A protein surface that mixes greasy and polar groups poses a double problem: a binder must cover the nonpolar patches while finding partners for any polar atoms it takes away from water. The target here, a thioredoxin-like fold domain-containing protein from Eubacteriales, has such a surface, with tyrosine, phenylalanine and methionine lying among aspartates and exposed backbone.

Target sequence: MRKWLCFLLSMISLTACQTIEKPTLHLFYYETCPNCALMETEVYLPAQERYGDRLNYEMHDLDQEDGQQLYASFMGTADKEGQLADVAIQDRQDYYAPLLVLEGYYAIMGYSSYFQEDYLTDIERALNGEDLSPSLQDGRWYFRKDG

Starting sequence of the 72-residue minibinder: DWEAAMDRVPEEVRPHFRSPNEANRLLRENPEAREEILRILREELGSEVAGMPDEEILFKFQFFYIRYLRNQ

The two are predicted to dock like this:
Amino acid sequence: MRKWLCFLLSMISLTACQTIEKPTLHLFYYETCPNCALMETEVYLPAQERYGDRLNYEMHDLDQEDGQQLYASFMGTADKEGQLADVAIQDRQDYYAPLLVLEGYYAIMGYSSYFQEDYLTDIERALNGEDLSPSLQDGRWYFRKDG
Amino acid sequence: DWEAAMDRVPEEVRPHFRSPNEANRLLRENPEAREEILRILREELGSEVAGMPDEEILFKFQFFYIRYLRNQ
């Protein structure tokens, strides 16, 4: 029974199942940002339909200090193959938008409608531990891969 | 090579590369700038970008060019 197998695995890694929070999908935006509005409409909202309660969902306004602080916190710990994200993080005052963060997995900066499905499918790929789209690699930073 | 390509990018586009949002707005709303940038990138990069869709080239370019401008 799959329910019982999940329960037994939860017994072995009970704290992992009970203490593992659902990842949060974060979208950072400015109010007057056309590509942020596109990413919201074409990725963030469709992700809610596709993934439902498998994720938490938050939007953050970069015109607000708490949005800026959270952005800087994520990008301060994101890594691109052994170096911090120097484009966005080194100044910490330059908040490039949009930024989409799948908490615990990756941050991806910028949006193009041409790659809409890659943005959406990469969420499931990350949750499954699969390789992410090569097309988006140059705009993507990773967080530690702790289970 | 990317640096040689970026040396050739017209100076008037620089203000639009302060963020990916503004860069993408320029590339979407200014077809002449978009095509000139693509032409430069394809000439200088050759086989590195051969067969690559224009949108993938431009997606890579925005991040390389923002970094390039910061290191000037």

None of these binders has been made or tested, so all structures and binding outcomes are computed rather than measured.

Two binder helices form most of the starting interface. Helix 3 sets P20, N21 and N24 against target Y96, C33, N35 and Y111. Helix 5, from E55 to R70, runs past target Y114, F115, M109 and D138 toward D94. Each round mutates the best design so far, called the reference, and is compared with it.

In the first round, adding R18E/F63W/R70Q to the binder should make binding about the same. On helix 5, W63 gives up the phenylalanine's packing on target M109 but hydrogen-bonds to its backbone, while Q70 loses the arginine's salt bridge to target D91. Position 18, on helix 2, only grazes the target with either charge. Gains and losses may cancel, though the binder also shifts on the target, complicating the comparison. The starting design remains the reference.

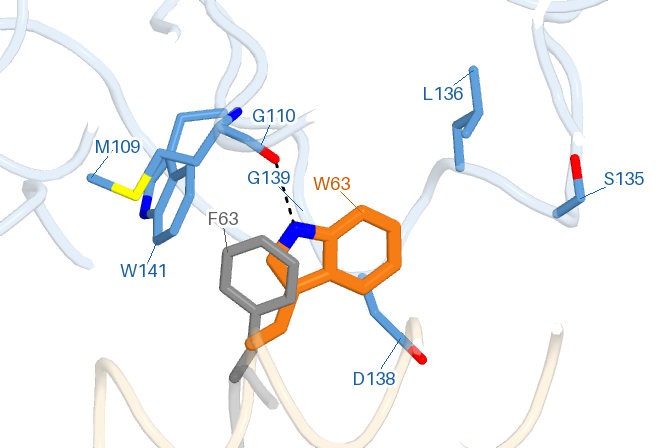
F63W near target M109, L136, D138 and G139, with the old side chain gray, the new one orange and target residues blue. The close-ups each come from a single predicted structure, whose polar contacts are dashed; only those that persist from model to model count as bonds in the text.

Predicted binding by the A50E variant resembles that of the reference. Binder position 50 lies in a loop and makes no lasting target contact as alanine or glutamate, so the added charge presumably just faces water. The mutation is not kept.

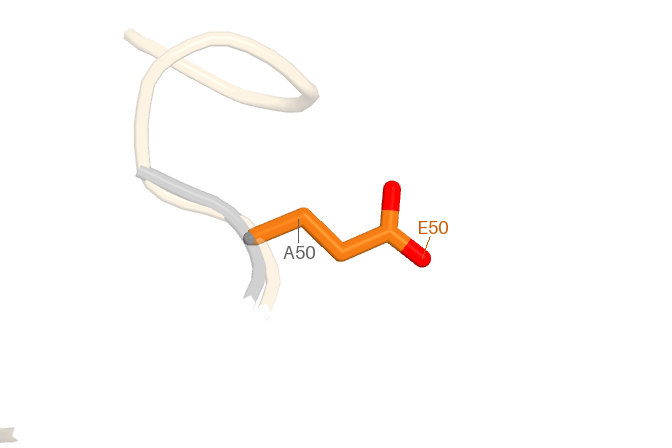
A50E, with the old binder laid onto the new pose and no target residue close enough to draw.

For K60R, our model estimates little change in binding. The helix 5 lysine packs against target D138 and forms a salt bridge with it; arginine loses the packing but keeps the bridge. The positive charge appears to matter more than which side chain delivers it, and lysine stays.

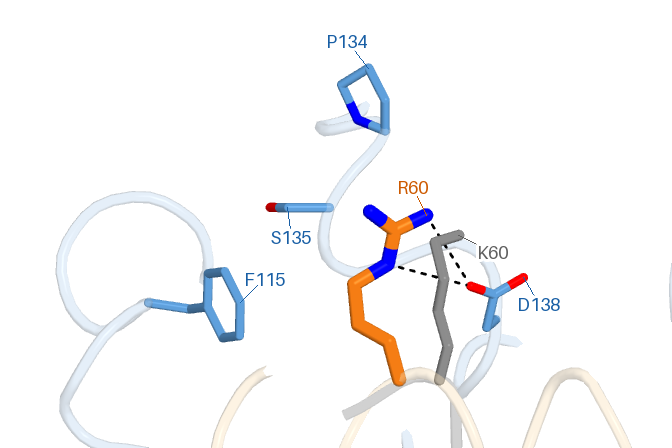
K60R with target F115, P134, S135 and D138.

The P53F/E56Q form of the binder is predicted to grip the target less tightly. In the reference, loop residue P53 rests on target Y114, and E56 on helix 5 lies against target F115. The variant has no reliable placement, so its contacts cannot be read. Either the bulky ring or the lost charge could be responsible, and both are dropped.

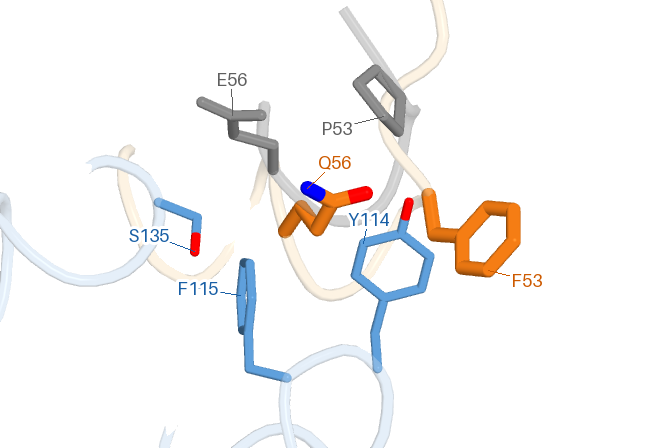
P53F/E56Q with target Y114, F115 and S135.

The R67K/R70F change seems, in the prediction, to hurt. Both positions lie late in helix 5, where R67 merely brushes target V87 but R70 pairs with target D91 and packs on D94. Phenylalanine offers these carboxylates no polar partner. Yet the earlier variant containing Q70 lost the salt bridge harmlessly, so that alone is a weak explanation, and the new pose is too uncertain to supply another. Both arginines stay.

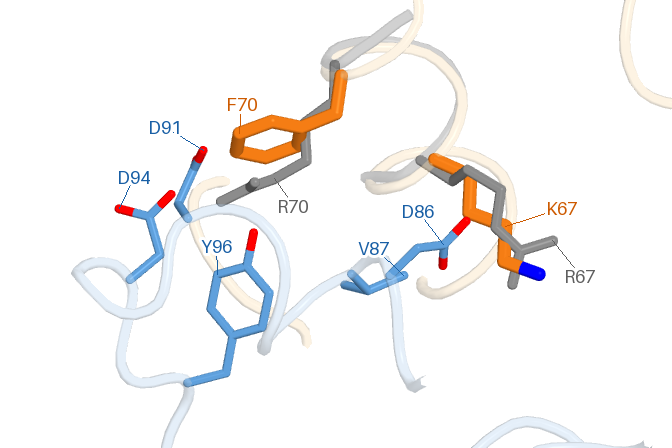
R67K/R70F laid onto the earlier design's pose, with target D86, V87, D91, D94 and Y96.

Adding R18Q/R25Q/R28I should leave binding roughly where it is. Q18 loses a glancing contact with target Y96, while on helix 3, Q25 just reaches target P34 and I28 skims target N35. None of the three arginines is firmly engaged in this design, which probably explains why their charges can go. The reference is unchanged.

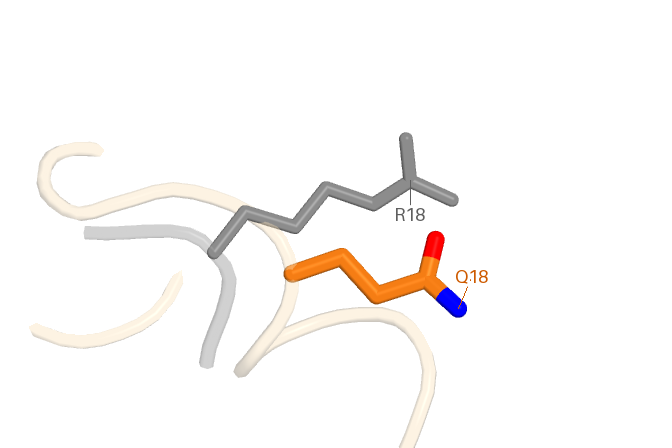
R18Q, with no target residue close enough to draw.

With N24W/F59S, computed binding trails that of the reference. On helix 3, N24 hydrogen-bonds to the backbone of target Y111; on helix 5, F59 packs among target F115, L136 and G139. Tryptophan may crowd the first site and serine may leave the second empty, but without a dependable pose the two effects cannot be separated. Neither mutation is retained.

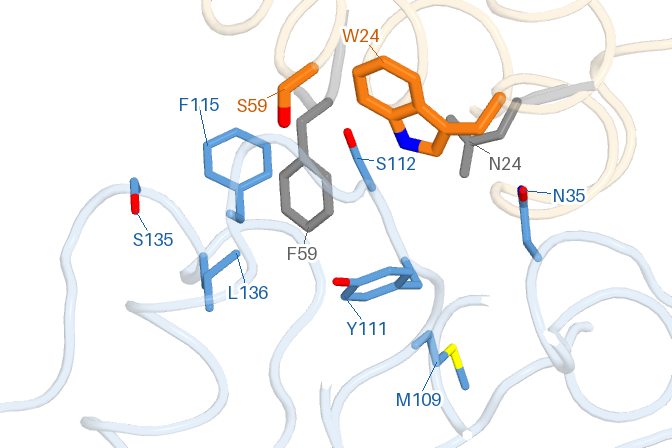
N24W/F59S with target N35, M109, Y111, F115 and L136.

For R25T/F59Y, our model estimates a boost in binding. Y59 preserves the ring's packing on target F115, L136 and G139 and adds a hydrogen bond to the backbone of target M109, as a hydroxyl at the rim of a nonpolar patch can. T25 only grazes target P34 and N35. Elsewhere, binder N21 gains a hydrogen bond to target N35, binder E56 gains one to target S135, and binder F63 reaches target L84. Tyrosine is the likelier contributor, though it is not tested alone. This variant becomes the reference.

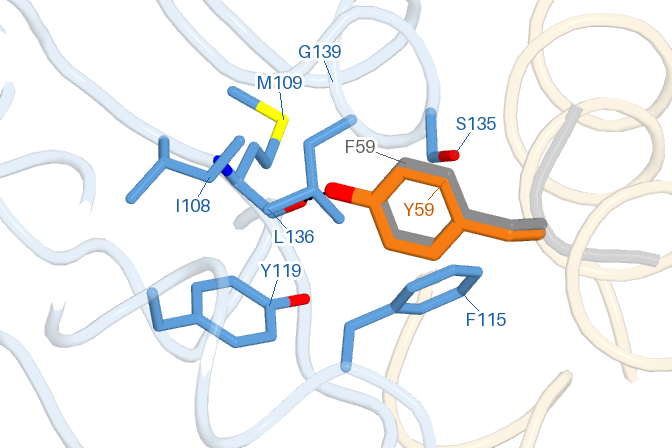
F59Y with target M109, F115, L136 and G139.

The N24S/R28H/R70A form is expected to hold the target less tightly. In the new reference, binder R28 hydrogen-bonds to target N35 and binder R70 to target Y96; the shorter histidine and alanine lose both bonds. S24 makes its own hydrogen bond to target N35, but binder N21 loses part of its bonding there. The exchange appears unfavorable overall, and the mutations are discarded.

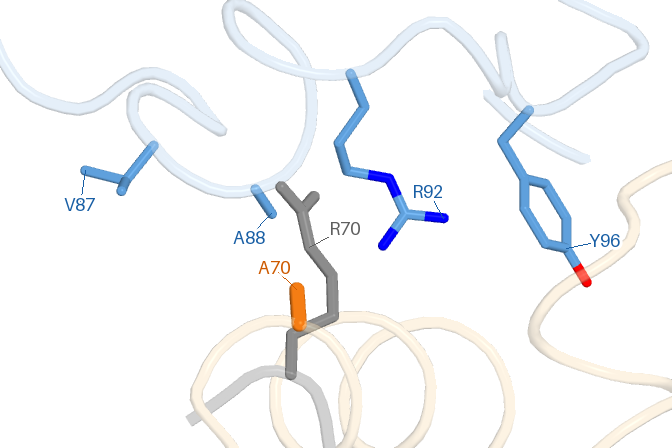
R70A with target V87, A88, R92 and Y96.

On its own, the R28H change also seems to hurt predicted binding. Histidine fails to reach target N35, and binder N21 loses its hydrogen bonds to that residue too. Arginine may therefore be steadying this part of helix 3. Its replacement by isoleucine was tolerated in the starting design, where it had no such bond, suggesting that a residue's value depends on its surroundings. R28 stays.

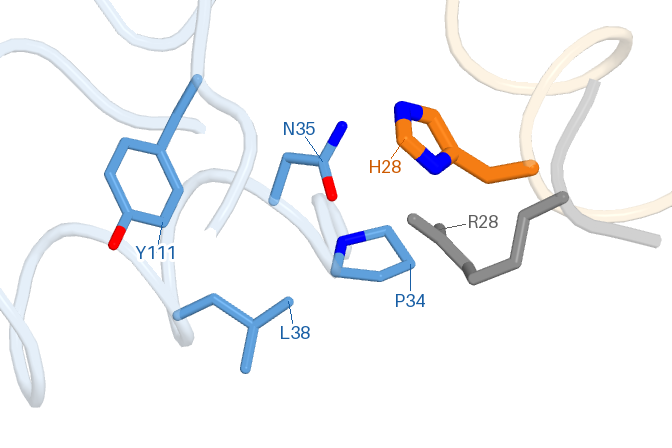
R28H with target P34, N35, L38 and Y111.

Adding R67A/R70A should make binding weaker. Position 67 touches the target only lightly before and after, whereas A70 gives up the hydrogen bond to target Y96. Over on helix 3, binder N21 again loses its bonds to target N35, hinting that trimming helix 5 alters how the whole binder sits. The reference stands.

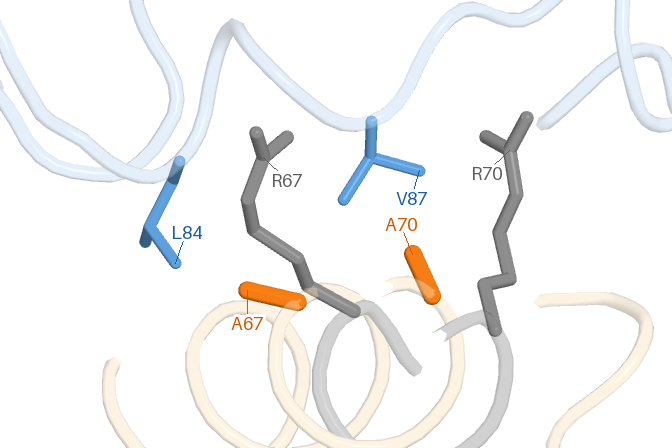
R67A/R70A with target L84 and V87, the old binder laid onto the new pose.

Modelled binding by the R18K/P20L/R67M variant surpasses that of the reference. L20, on helix 3, packs on target Y96 and M109 as proline does, but its larger, branched side chain may fit them more closely. K18 has no lasting contact, and M67 lightly touches target Y96. Binder N24 now packs on target N35, while binder N21 sheds some bonds to it and binder F63 leaves target L84. The contacts do not clearly explain the gain or single out a mutation. All three enter the new reference.

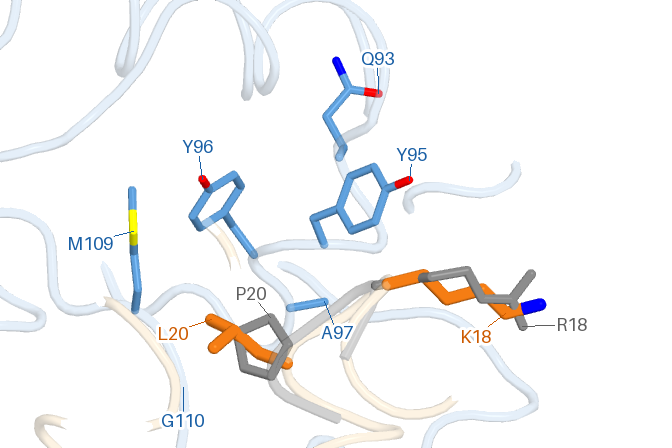
P20L/R18K with target Q93, Y96, A97 and M109.

For F63L, our model estimates stronger binding. Leucine keeps the helix 5 packing on target M109 and D138 and gives up that on G139. Although the gain belongs to this one mutation, the contacts do not reveal its cause. A more flexible aliphatic side chain may suit this spot better than a flat ring, showing that more contact need not mean a better fit. L63 is carried into the reference.

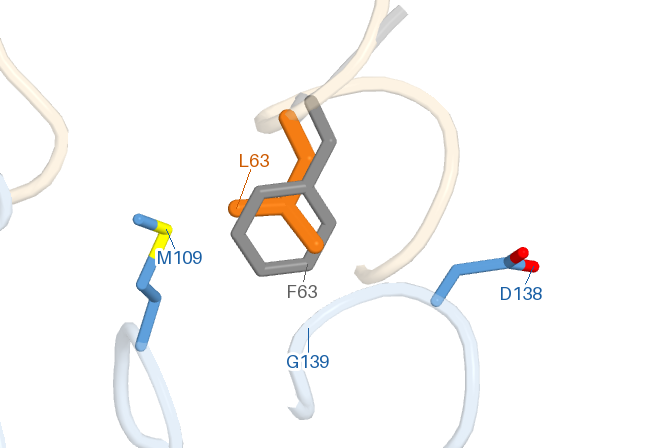
F63L with target M109, D138 and G139.

The E55S/R70A form is predicted to grip far less tightly. Binder R70 by now hydrogen-bonds to target Y96 and to the backbone of target Q93 and D94, and also packs on D94. Alanine replaces all this with a faint touch on Y96, and new packing by binder I66 on that tyrosine does not compensate. S55 still rests on target Y114, so the arginine is the likelier loss, although it is not isolated. Both mutations are rejected.

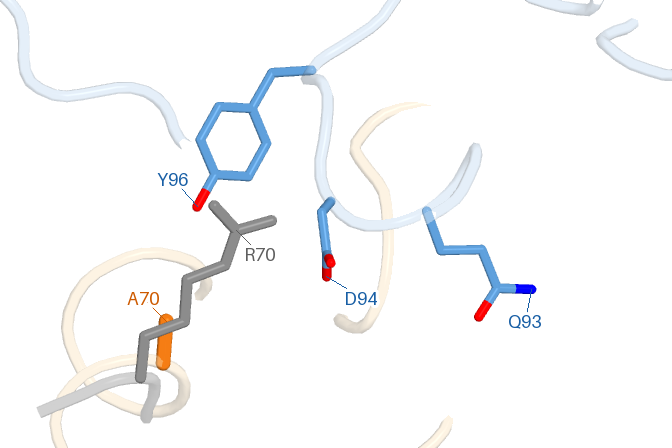
R70A with target Q93, D94 and Y96.

The N24R/E55L change seems to hurt badly in the prediction. In the reference, binder N24 packs on target N35 and binder E55 on target Y114. A long arginine might crowd the former, and leucine removes a charge beside the latter, but no trustworthy pose emerges to check either idea. The reference is kept.

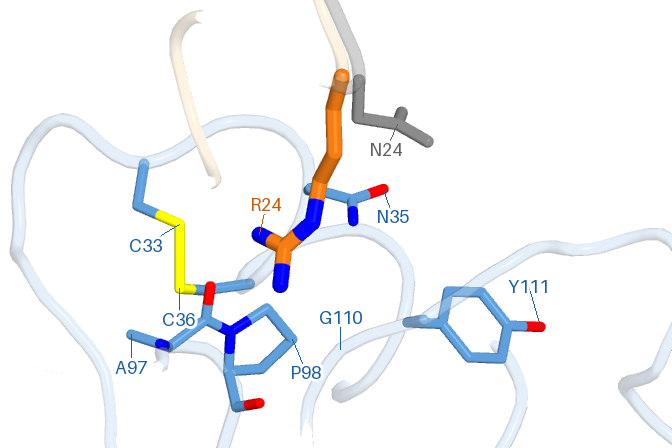
N24R laid onto the earlier design's pose, with target C33, N35, G110 and Y111.

Adding the reversion L20P should make binding far weaker. Proline still packs on target Y96 but no longer on M109. Binder N21 loses its hydrogen bond to the backbone of target N35, and binder E56 its bond to target S135, despite some new packing elsewhere. This single mutation shows that the prediction depends heavily on L20 in this design, plausibly because spanning Y96 and M109 helps seat both helices. Leucine stays.

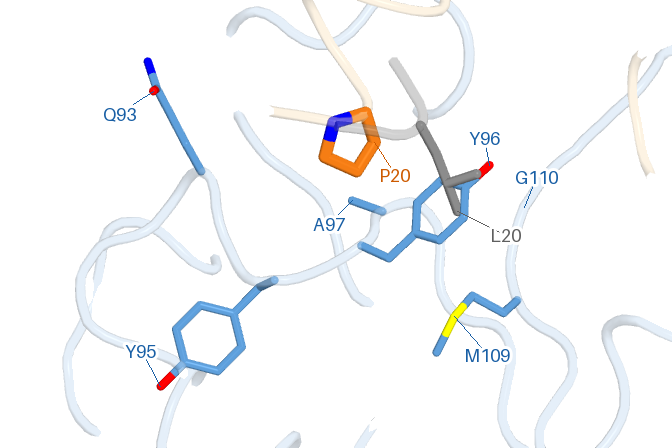
L20P with target Q93, Y96, A97 and M109.

With L20P/N30D/S47E, predicted binding trails the reference by a wide margin. Binder loop positions 30 and 47 make no lasting target contact before or after, while P20 again misses target M109. The binder shifts, bringing helix 5 against target L84, V87 and Y96, but nothing rescues the loss already seen with proline alone. The variant is set aside.

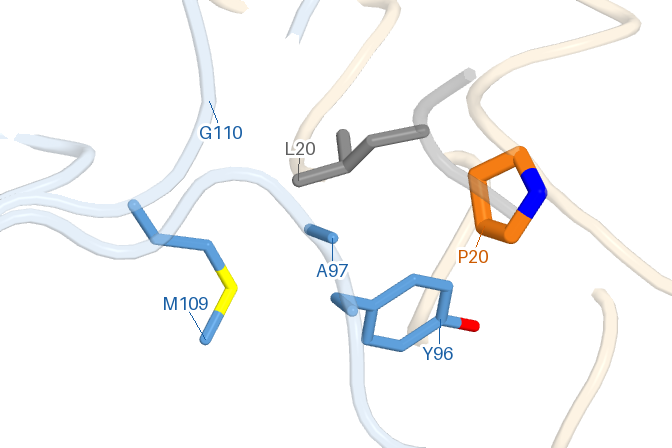
L20P with target Y96, A97, M109 and G110.

The best design overall is thus the reference established by F63L. It carries R18K/P20L/R25T/F59Y/F63L/R67M, has a confidently modelled interface, and is predicted to bind far better than the start.

Final sequence: DWEAAMDRVPEEVRPHFKSLNEANTLLRENPEAREEILRILREELGSEVAGMPDEEILYKFQLFYIMYLRNQ

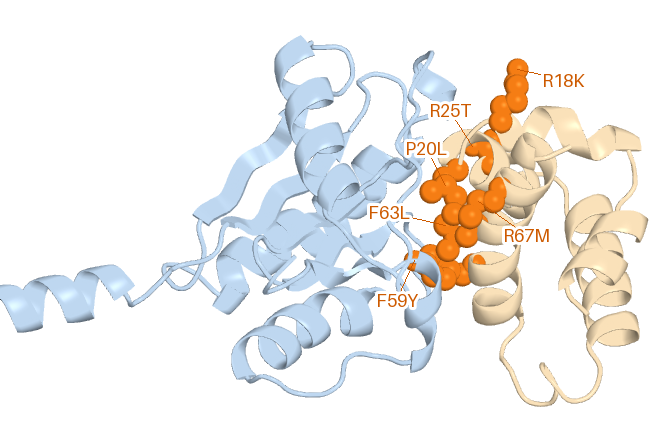
The final complex, with the target pale blue, the binder pale orange and side chains that differ from the start as orange spheres.

For this target, the predictions favor nonpolar packing around its Y96 and M109, flanked by well-placed polar groups. Leucine is preferred to proline at binder position 20 and to phenylalanine at 63, the two best-isolated preferences, with binder M67 also resting on target Y96. Position 59 appears to suit tyrosine, which covers target F115, L136 and G139 while bonding to the M109 backbone. Lysine or arginine at 60 pairs with target D138, and arginine at 70 supplies hydrogen bonds around target Q93, D94 and Y96. Binder N21 and N24 meet target N35, while binder P53, E55 and E56 cover target Y114, F115 and S135.

The predictions argue against proline at binder position 20 and histidine at 28. More tentatively, since these changes come only in combinations, they disfavor bulky residues at 24 or 53, serine at 59, loss of the acids at 55 or 56, and alanine or phenylalanine at 70. Adding charge to loops that never reach the target brings no predicted benefit.